A phenylalanine flanked by a tryptophan and a leucine marked the largely helical binding site on the Brevundimonas toxin ParE4, against which a 120-residue nanobody was designed. All structures and outcomes described here were predicted by modelling, and none was checked by experiment.

Target: MTRLRLSEDAEADLRLIFWQGLEMFGARQTETYISGLEDQLQQLLLFPDTGRLHTDIQPPVRVQPYGAHVIIYEHIDDIVAVLRIRSAREDWTASPLGSDWP

Starting nanobody: QVQLQESGGGLVQAGGSLRLSCAASGSIISSYVVGWYRQAPGKQRELVAHSFRIGVTAYADSVKGRFTISRDNAKNTVYLQMNSLKPEDTAVYYCNANRWTSGGKRDNYWGQGTQVTVSS

Structure prediction before any mutation:
Amino acid sequence: MTRLRLSEDAEADLRLIFWQGLEMFGARQTETYISGLEDQLQQLLLFPDTGRLHTDIQPPVRVQPYGAHVIIYEHIDDIVAVLRIRSAREDWTASPLGSDWP
Amino acid sequence: QVQLQESGGGLVQAGGSLRLSCAASGSIISSYVVGWYRQAPGKQRELVAHSFRIGVTAYADSVKGRFTISRDNAKNTVYLQMNSLKPEDTAVYYCNANRWTSGGKRDNYWGQGTQVTVSS
């Protein structure tokens, strides 16, 4: 019954990850990485409270790492609302050696 | 085995519209990442529109605002609505469906293409 919703900003983040991945790593690596990211979003539907709650952010959000990114989301009622998908402080687009980007 | 069959291509005047269809058989496309690609003579094939499994869509800059990818899962079909067509949209258009299976294999299928020609 839990539903997944992405904000406009999170959708834009996903598109940026996709297009940058295609340019930097090619289709196969990008599709593998995105497939894993989508699998992680499905896992959050099953276990919405898995991401660590960060009360130092107002309003508080949950953060779930995936690869070179973090999924920033909230769980309210029966909705997992993804707010952003941000870099995990590594610049995978500029540093292939420091990236676990697939 | 998935088979993809494009249709809906043809000759259209600049400013016109076409709707491409990609009918899938052999498996349900709702579990696939789907996309539309195009290839003009002498050019590399390029991604035009992409649909993630979660329903988010992405477009090449050259077609944003003019093209729309959509799915009809009941008909097992993917569409590309093409509006405000320009001569530079002239190409063979291909649909693609891909996914990772539970066995760790990648299913990756292409249609044979449909020609779109936009006259000035």

Residues were numbered sequentially along each chain. That phenylalanine, target Phe18, initially met binder Leu47 from the framework and His50 and Phe52 from CDR2, while CDR3 reached target Glu31, Thr32 and Ser35. Each mutant was built on, and compared with, the incumbent, the best design up to that point.

Swapping in R53P/N98S/W100Y gave a far weaker predicted binder. In CDR2, Arg53 had formed salt bridges with target Glu38 and Asp39; in CDR3, Asn98 had grazed target Glu31, and Trp100 had rested on target Thr32 and Ser35. The mutant could not be placed reliably. Proline lacks both arginine's charge and a backbone NH, a plausible cause that was not isolated.

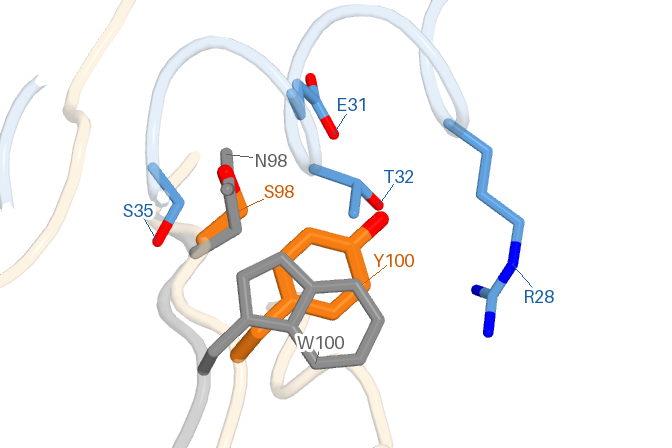
W100Y and N98S are laid onto the earlier pose near target Glu31, Thr32 and Ser35, with old side chains gray, new ones orange and target residues blue. Each close-up shows one of several predicted models, with close polar atoms joined by dashes; a bond that most other predictions lack is treated as absent in the text.

When the binder underwent H50L/I54Y/V56L, its complex was predicted to form far less readily, and no convincing pose emerged. Within CDR2, His50 had touched target Phe18, Ile54 target Leu6 and Glu38, and Val56 target Glu11, Leu14 and Arg15. The larger side chains at 54 and 56 may have crowded this surface.

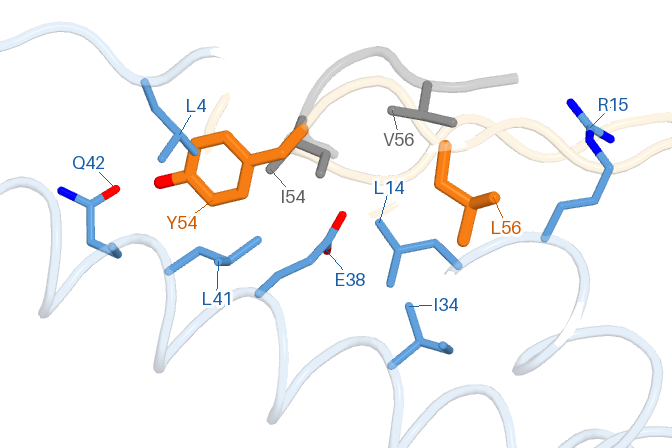
I54Y and V56L are shown with target Leu4, Leu14, Arg15 and Glu38.

Carrying F52P, the binder was severely impaired in modelled binding and had no dependable pose. The CDR2 ring had nestled among target Leu14, Phe18, Ile34 and Glu38. Proline probably left this mostly hydrophobic patch unfilled and may also have distorted the loop.

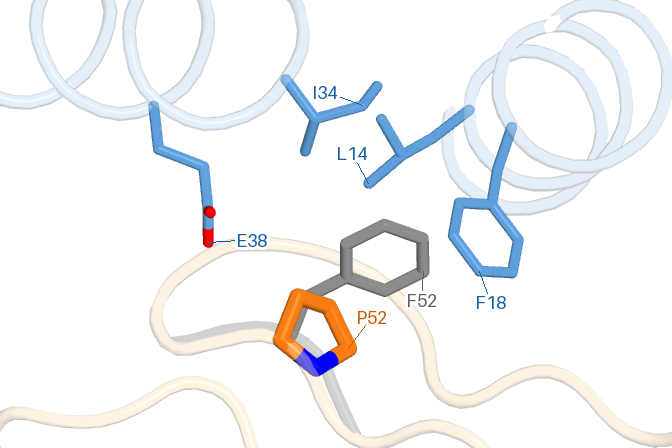
F52P is laid onto the earlier pose beside target Leu14, Phe18, Ile34 and Glu38.

In the A58Y/Y59V/W100G mutant, predicted recognition of the target was far poorer. In CDR2, Ala58 had lain against target Arg15 and Tyr59 had brushed target Trp19. With the new pose uncertain, either excess bulk at 58 or the loss of the CDR3 side chain facing target Thr32 and Ser35 could have contributed.

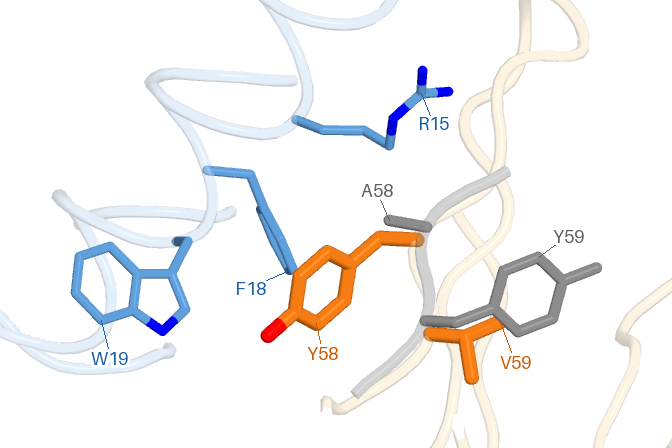
A58Y and Y59V are shown with target Arg15, Phe18 and Trp19.

With F52H/Y59M swapped in, the binder ended up far weaker in the model, its placement unresolved. Histidine kept a ring at binder position 52, but a smaller, more polar one, presumably less suited to target Leu14, Phe18 and Ile34. Binder Tyr59 had made only marginal contact, although its share could not be separated.

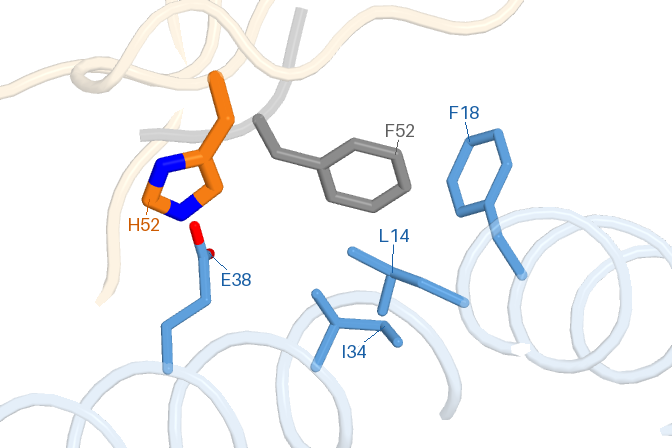
F52H is laid onto the earlier pose among target Leu14, Phe18, Ile34 and Glu38.

After I54L/Y59L/W100M, the complex was expected to form about as readily as before, and the starting design remained the incumbent. Binder Leu54 kept the packing and backbone hydrogen bond with target Glu38 while trading target Leu6 for Leu4 and Leu41, an exchange of similar aliphatic contacts. Binder Leu59 still only brushed target Trp19, and Met100 merely skimmed target Thr32 and Ser35, suggesting that the tryptophan's packing was dispensable.

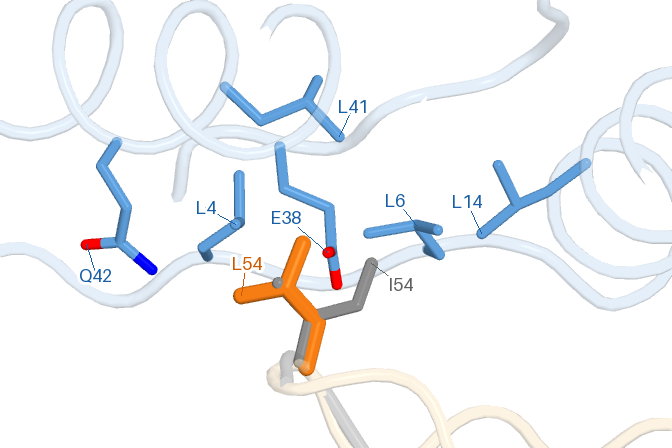
I54L is shown with target Leu4, Leu6, Glu38 and Leu41.

Bearing F52L, the binder was greatly impaired in predicted binding, and no reliable complex was obtained. Leucine preserved the hydrophobic character of this CDR2 position, so the patch around target Phe18 appeared to need the size or flat shape of the phenyl ring as well.

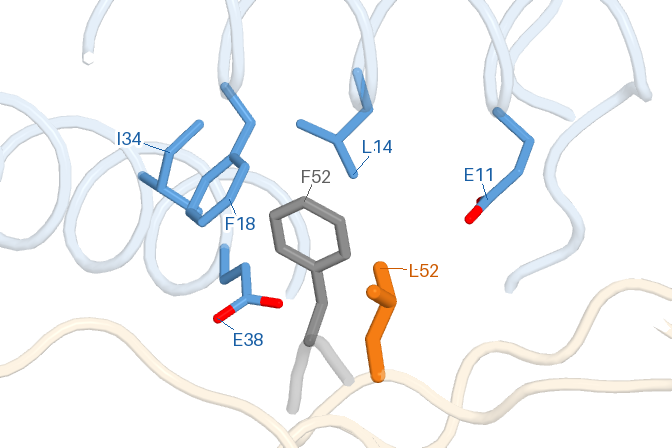
F52L is shown with target Leu14, Phe18, Ile34 and Glu38.

In the R53G/T57S mutant, computed recognition fell far below the incumbent's, with no clear pose. Binder Thr57 had hydrogen-bonded to target Arg15 through its backbone, which serine could also do. The likelier cause was removal of the binder's Arg53 side chain, which had paired with target Glu38 and Asp39 and bonded to the backbone of target Ser35.

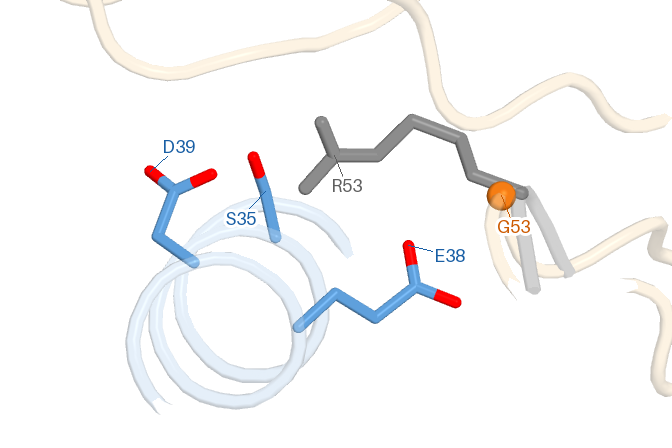
R53G is shown with target Ser35, Glu38 and Asp39.

Swapping in V33M gave a stronger predicted binder, which became the incumbent. In CDR1, Val33 had scarcely reached target Glu38, whereas the longer, flexible methionine lay against target Glu31 and Ile34, apparently extending the hydrophobic contact. CDR3 also gained: Asn98 packed against and hydrogen-bonded to target Glu31, and Arg106 met target Arg28.

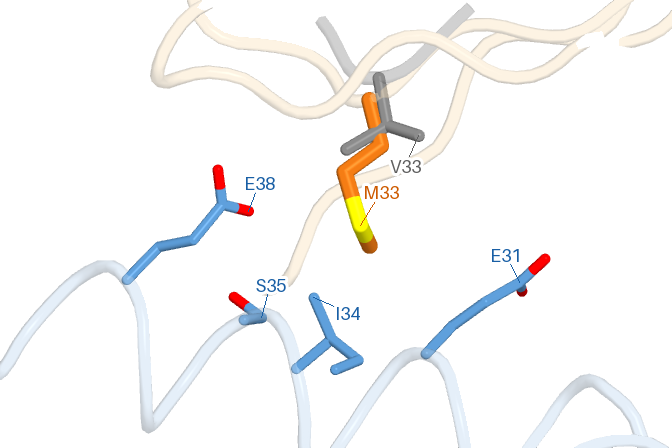
V33M is shown with target Glu31, Ile34, Ser35 and Glu38.

When the binder underwent Y59E/W100L, its complex was predicted to form more readily, and both substitutions were kept. Binder Glu59, like the tyrosine, hardly touched target Trp19. In CDR3, Trp100 had by then been hydrogen-bonded to target Thr32 besides resting on it and Ser35, whereas leucine only grazed both. Binder Ala58 gained contact with target Trp19, but the contacts did not clearly explain the improvement.

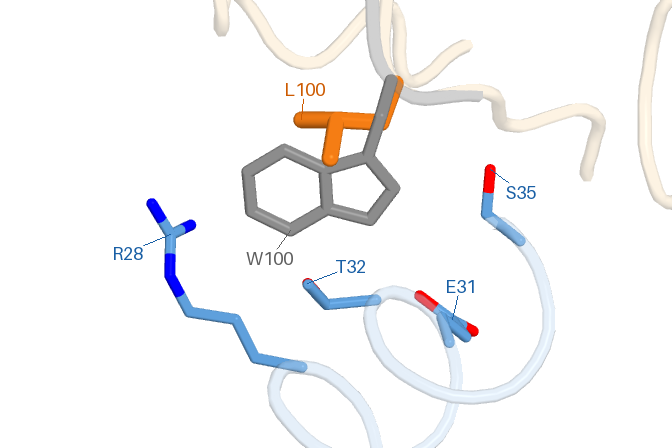
W100L is shown with target Arg28, Glu31, Thr32 and Ser35.

Carrying F52N, the binder was heavily impaired in computed binding and could not be positioned with confidence. A small polar amide was presumably a poor replacement for the CDR2 ring against target Leu14, Phe18 and Ile34.

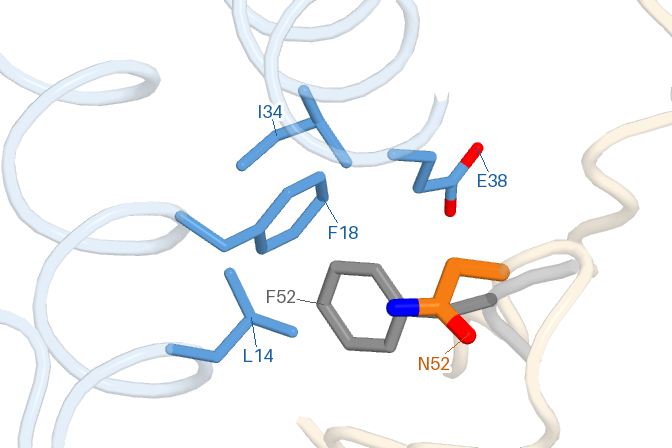
F52N is shown with target Leu14, Phe18, Ile34 and Glu38.

In the N98Q mutant, predicted recognition roughly equalled the incumbent's, and the substitution was not retained. Asn98 of CDR3 had packed against target Glu31, and glutamine hydrogen-bonded to it instead, while binder Val56 picked up target Arg15. Either amide seemed acceptable beside this carboxylate.

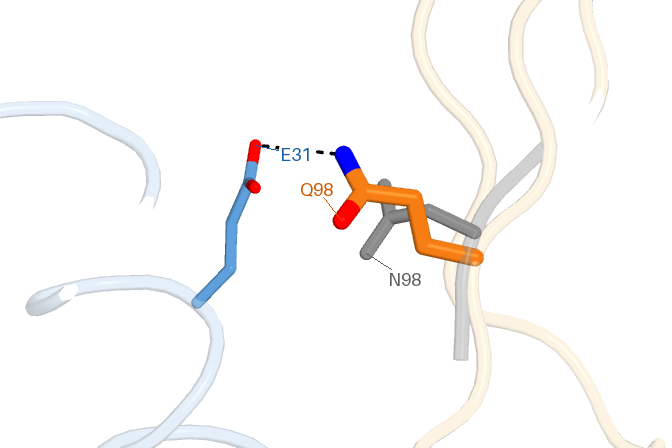
N98Q is shown with target Glu31.

With A58V swapped in, the binder ended up far weaker by prediction. The CDR2 valine kept alanine's contacts with target Arg15 and Trp19 and added Phe18; binder Val56 gained target Arg15, but Ile54 lost target Leu4. The branched side chain may have displaced the loop, although these modest shifts hardly accounted for so large a loss.

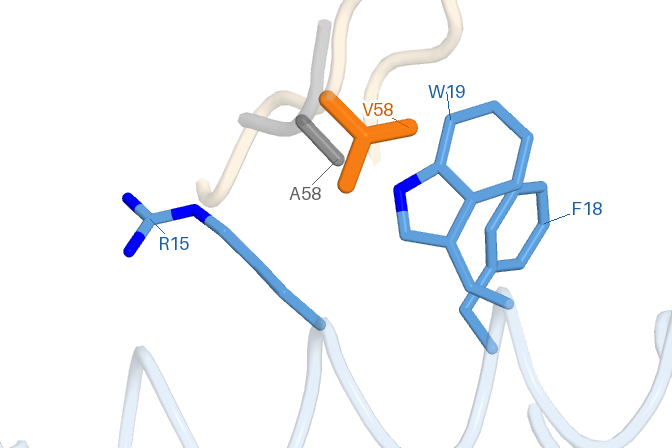
A58V is shown with target Arg15, Phe18 and Trp19.

After H50V/G103D/R106Y, the complex was expected to form more readily, and this mutant became the incumbent. In CDR3, Arg106 had made a salt bridge with target Glu31 and hydrogen bonds to target Thr32 and the Arg28 backbone, but sat near the positive charge of Arg28. Tyrosine still lay against Arg28 and hydrogen-bonded to Glu31, plausibly relieving repulsion. Binder Val50 preserved the contact with target Phe18, Val56 gained target Arg15, and position 103 made no lasting contact before or after. No single substitution could be credited.

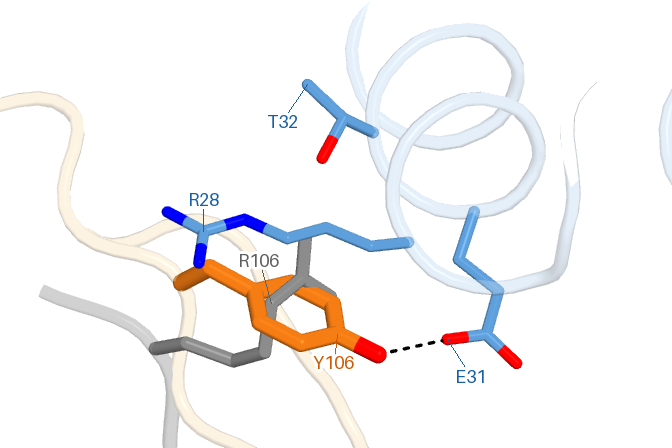
R106Y is shown with target Arg28, Glu31 and Thr32.

Bearing F52Y/R53Y/I54K, the binder was drastically impaired in modelled binding and lacked a trustworthy pose. These CDR2 substitutions added a hydroxyl to the ring facing target Phe18, removed the charge paired with target Glu38 and Asp39, and put a charge where isoleucine had met target Leu4 and Leu6. Any of them could have been responsible.

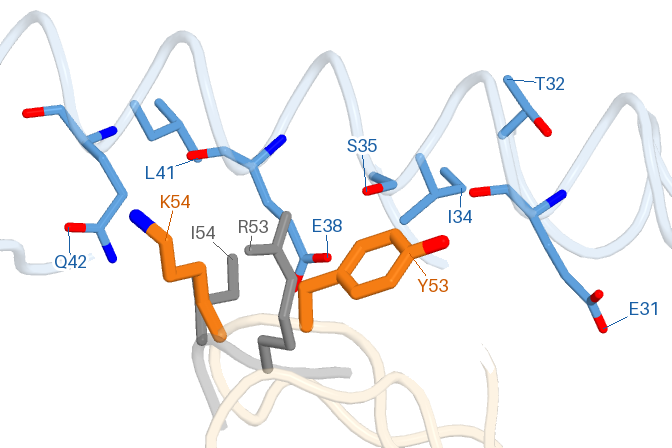
I54K and R53Y are laid onto the earlier pose near target Ser35, Glu38 and Leu41.

In the V56I/N96M mutant, predicted recognition was poorer than the incumbent's. In CDR2, Ile56 retained target Glu11 and Leu14 but lost Arg15, perhaps because the larger side chain fitted less well. In CDR3, position 96 only skirted target Glu31 before and after, while Tyr106 gained packing against it. The two substitutions were not tested separately.

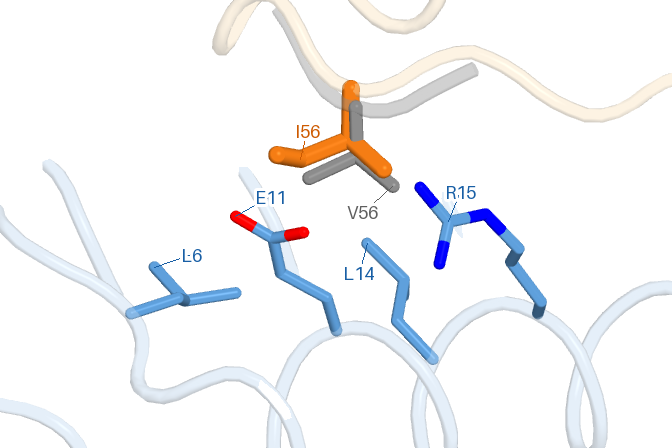
V56I is shown with target Leu6, Glu11, Leu14 and Arg15.

Swapping in F52E/L100F/Y106I gave a far weaker predicted binder with no well-defined pose. Binder Glu52 would have brought a charge to the hydrophobic patch, close to acidic target Glu38. In CDR3, Ile106 could not reproduce tyrosine's hydrogen bond to target Glu31, and Phe100 added bulk where leucine had met target Thr32, so the loss may have been shared.

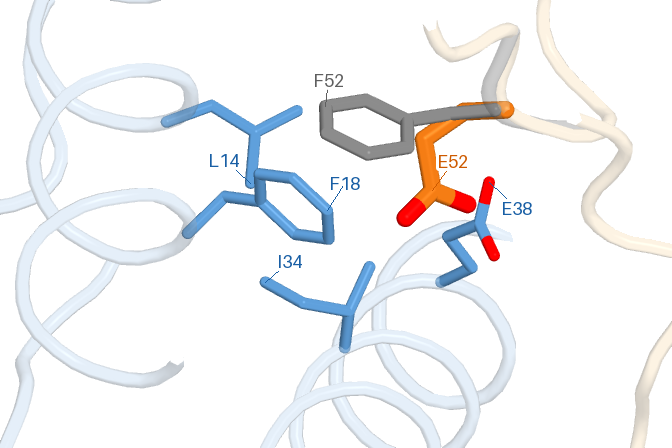
F52E is laid onto the earlier pose beside target Leu14, Phe18, Ile34 and Glu38.

The best design overall carried V33M/H50V/Y59E/W100L/G103D/R106Y. It was predicted to bind far better than the starting nanobody, through a confidently modelled interface.

Final nanobody: QVQLQESGGGLVQAGGSLRLSCAASGSIISSYMVGWYRQAPGKQRELVAVSFRIGVTAEADSVKGRFTISRDNAKNTVYLQMNSLKPEDTAVYYCNANRLTSDGKYDNYWGQGTQVTVSS

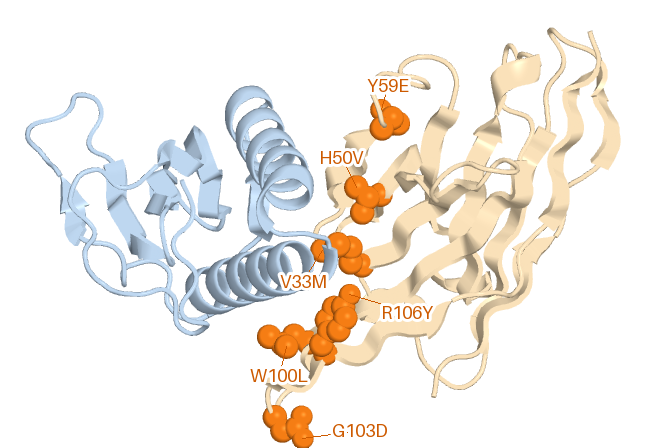
The final complex is shown with the target pale blue, the binder pale orange and the side chains that differ from the start as orange spheres.

Taken together, the predictions favored a binder anchored through CDR2. They called for phenylalanine at 52 against target Leu14, Phe18 and Ile34, and a small alanine at 58 against target Arg15 and Trp19, preferences supported by single substitutions. Combined substitutions pointed less firmly to arginine at 53 for target Glu38 and Asp39, isoleucine or leucine at 54 for the nearby target leucines, and a compact valine at 56. Binder Leu47 and Val50 completed the cover of target Phe18.

Around this core, the predictions favored methionine at binder position 33, reaching target Ile34, and accepted either amide at 98 beside target Glu31. Leucine at 100 and an uncharged tyrosine at 106, next to target Arg28, were favored only as parts of combinations. The changes to avoid were replacing binder Phe52, even with leucine, enlarging Ala58 and, more tentatively, removing the positive charge at 53 or placing an aromatic or charged residue at 54.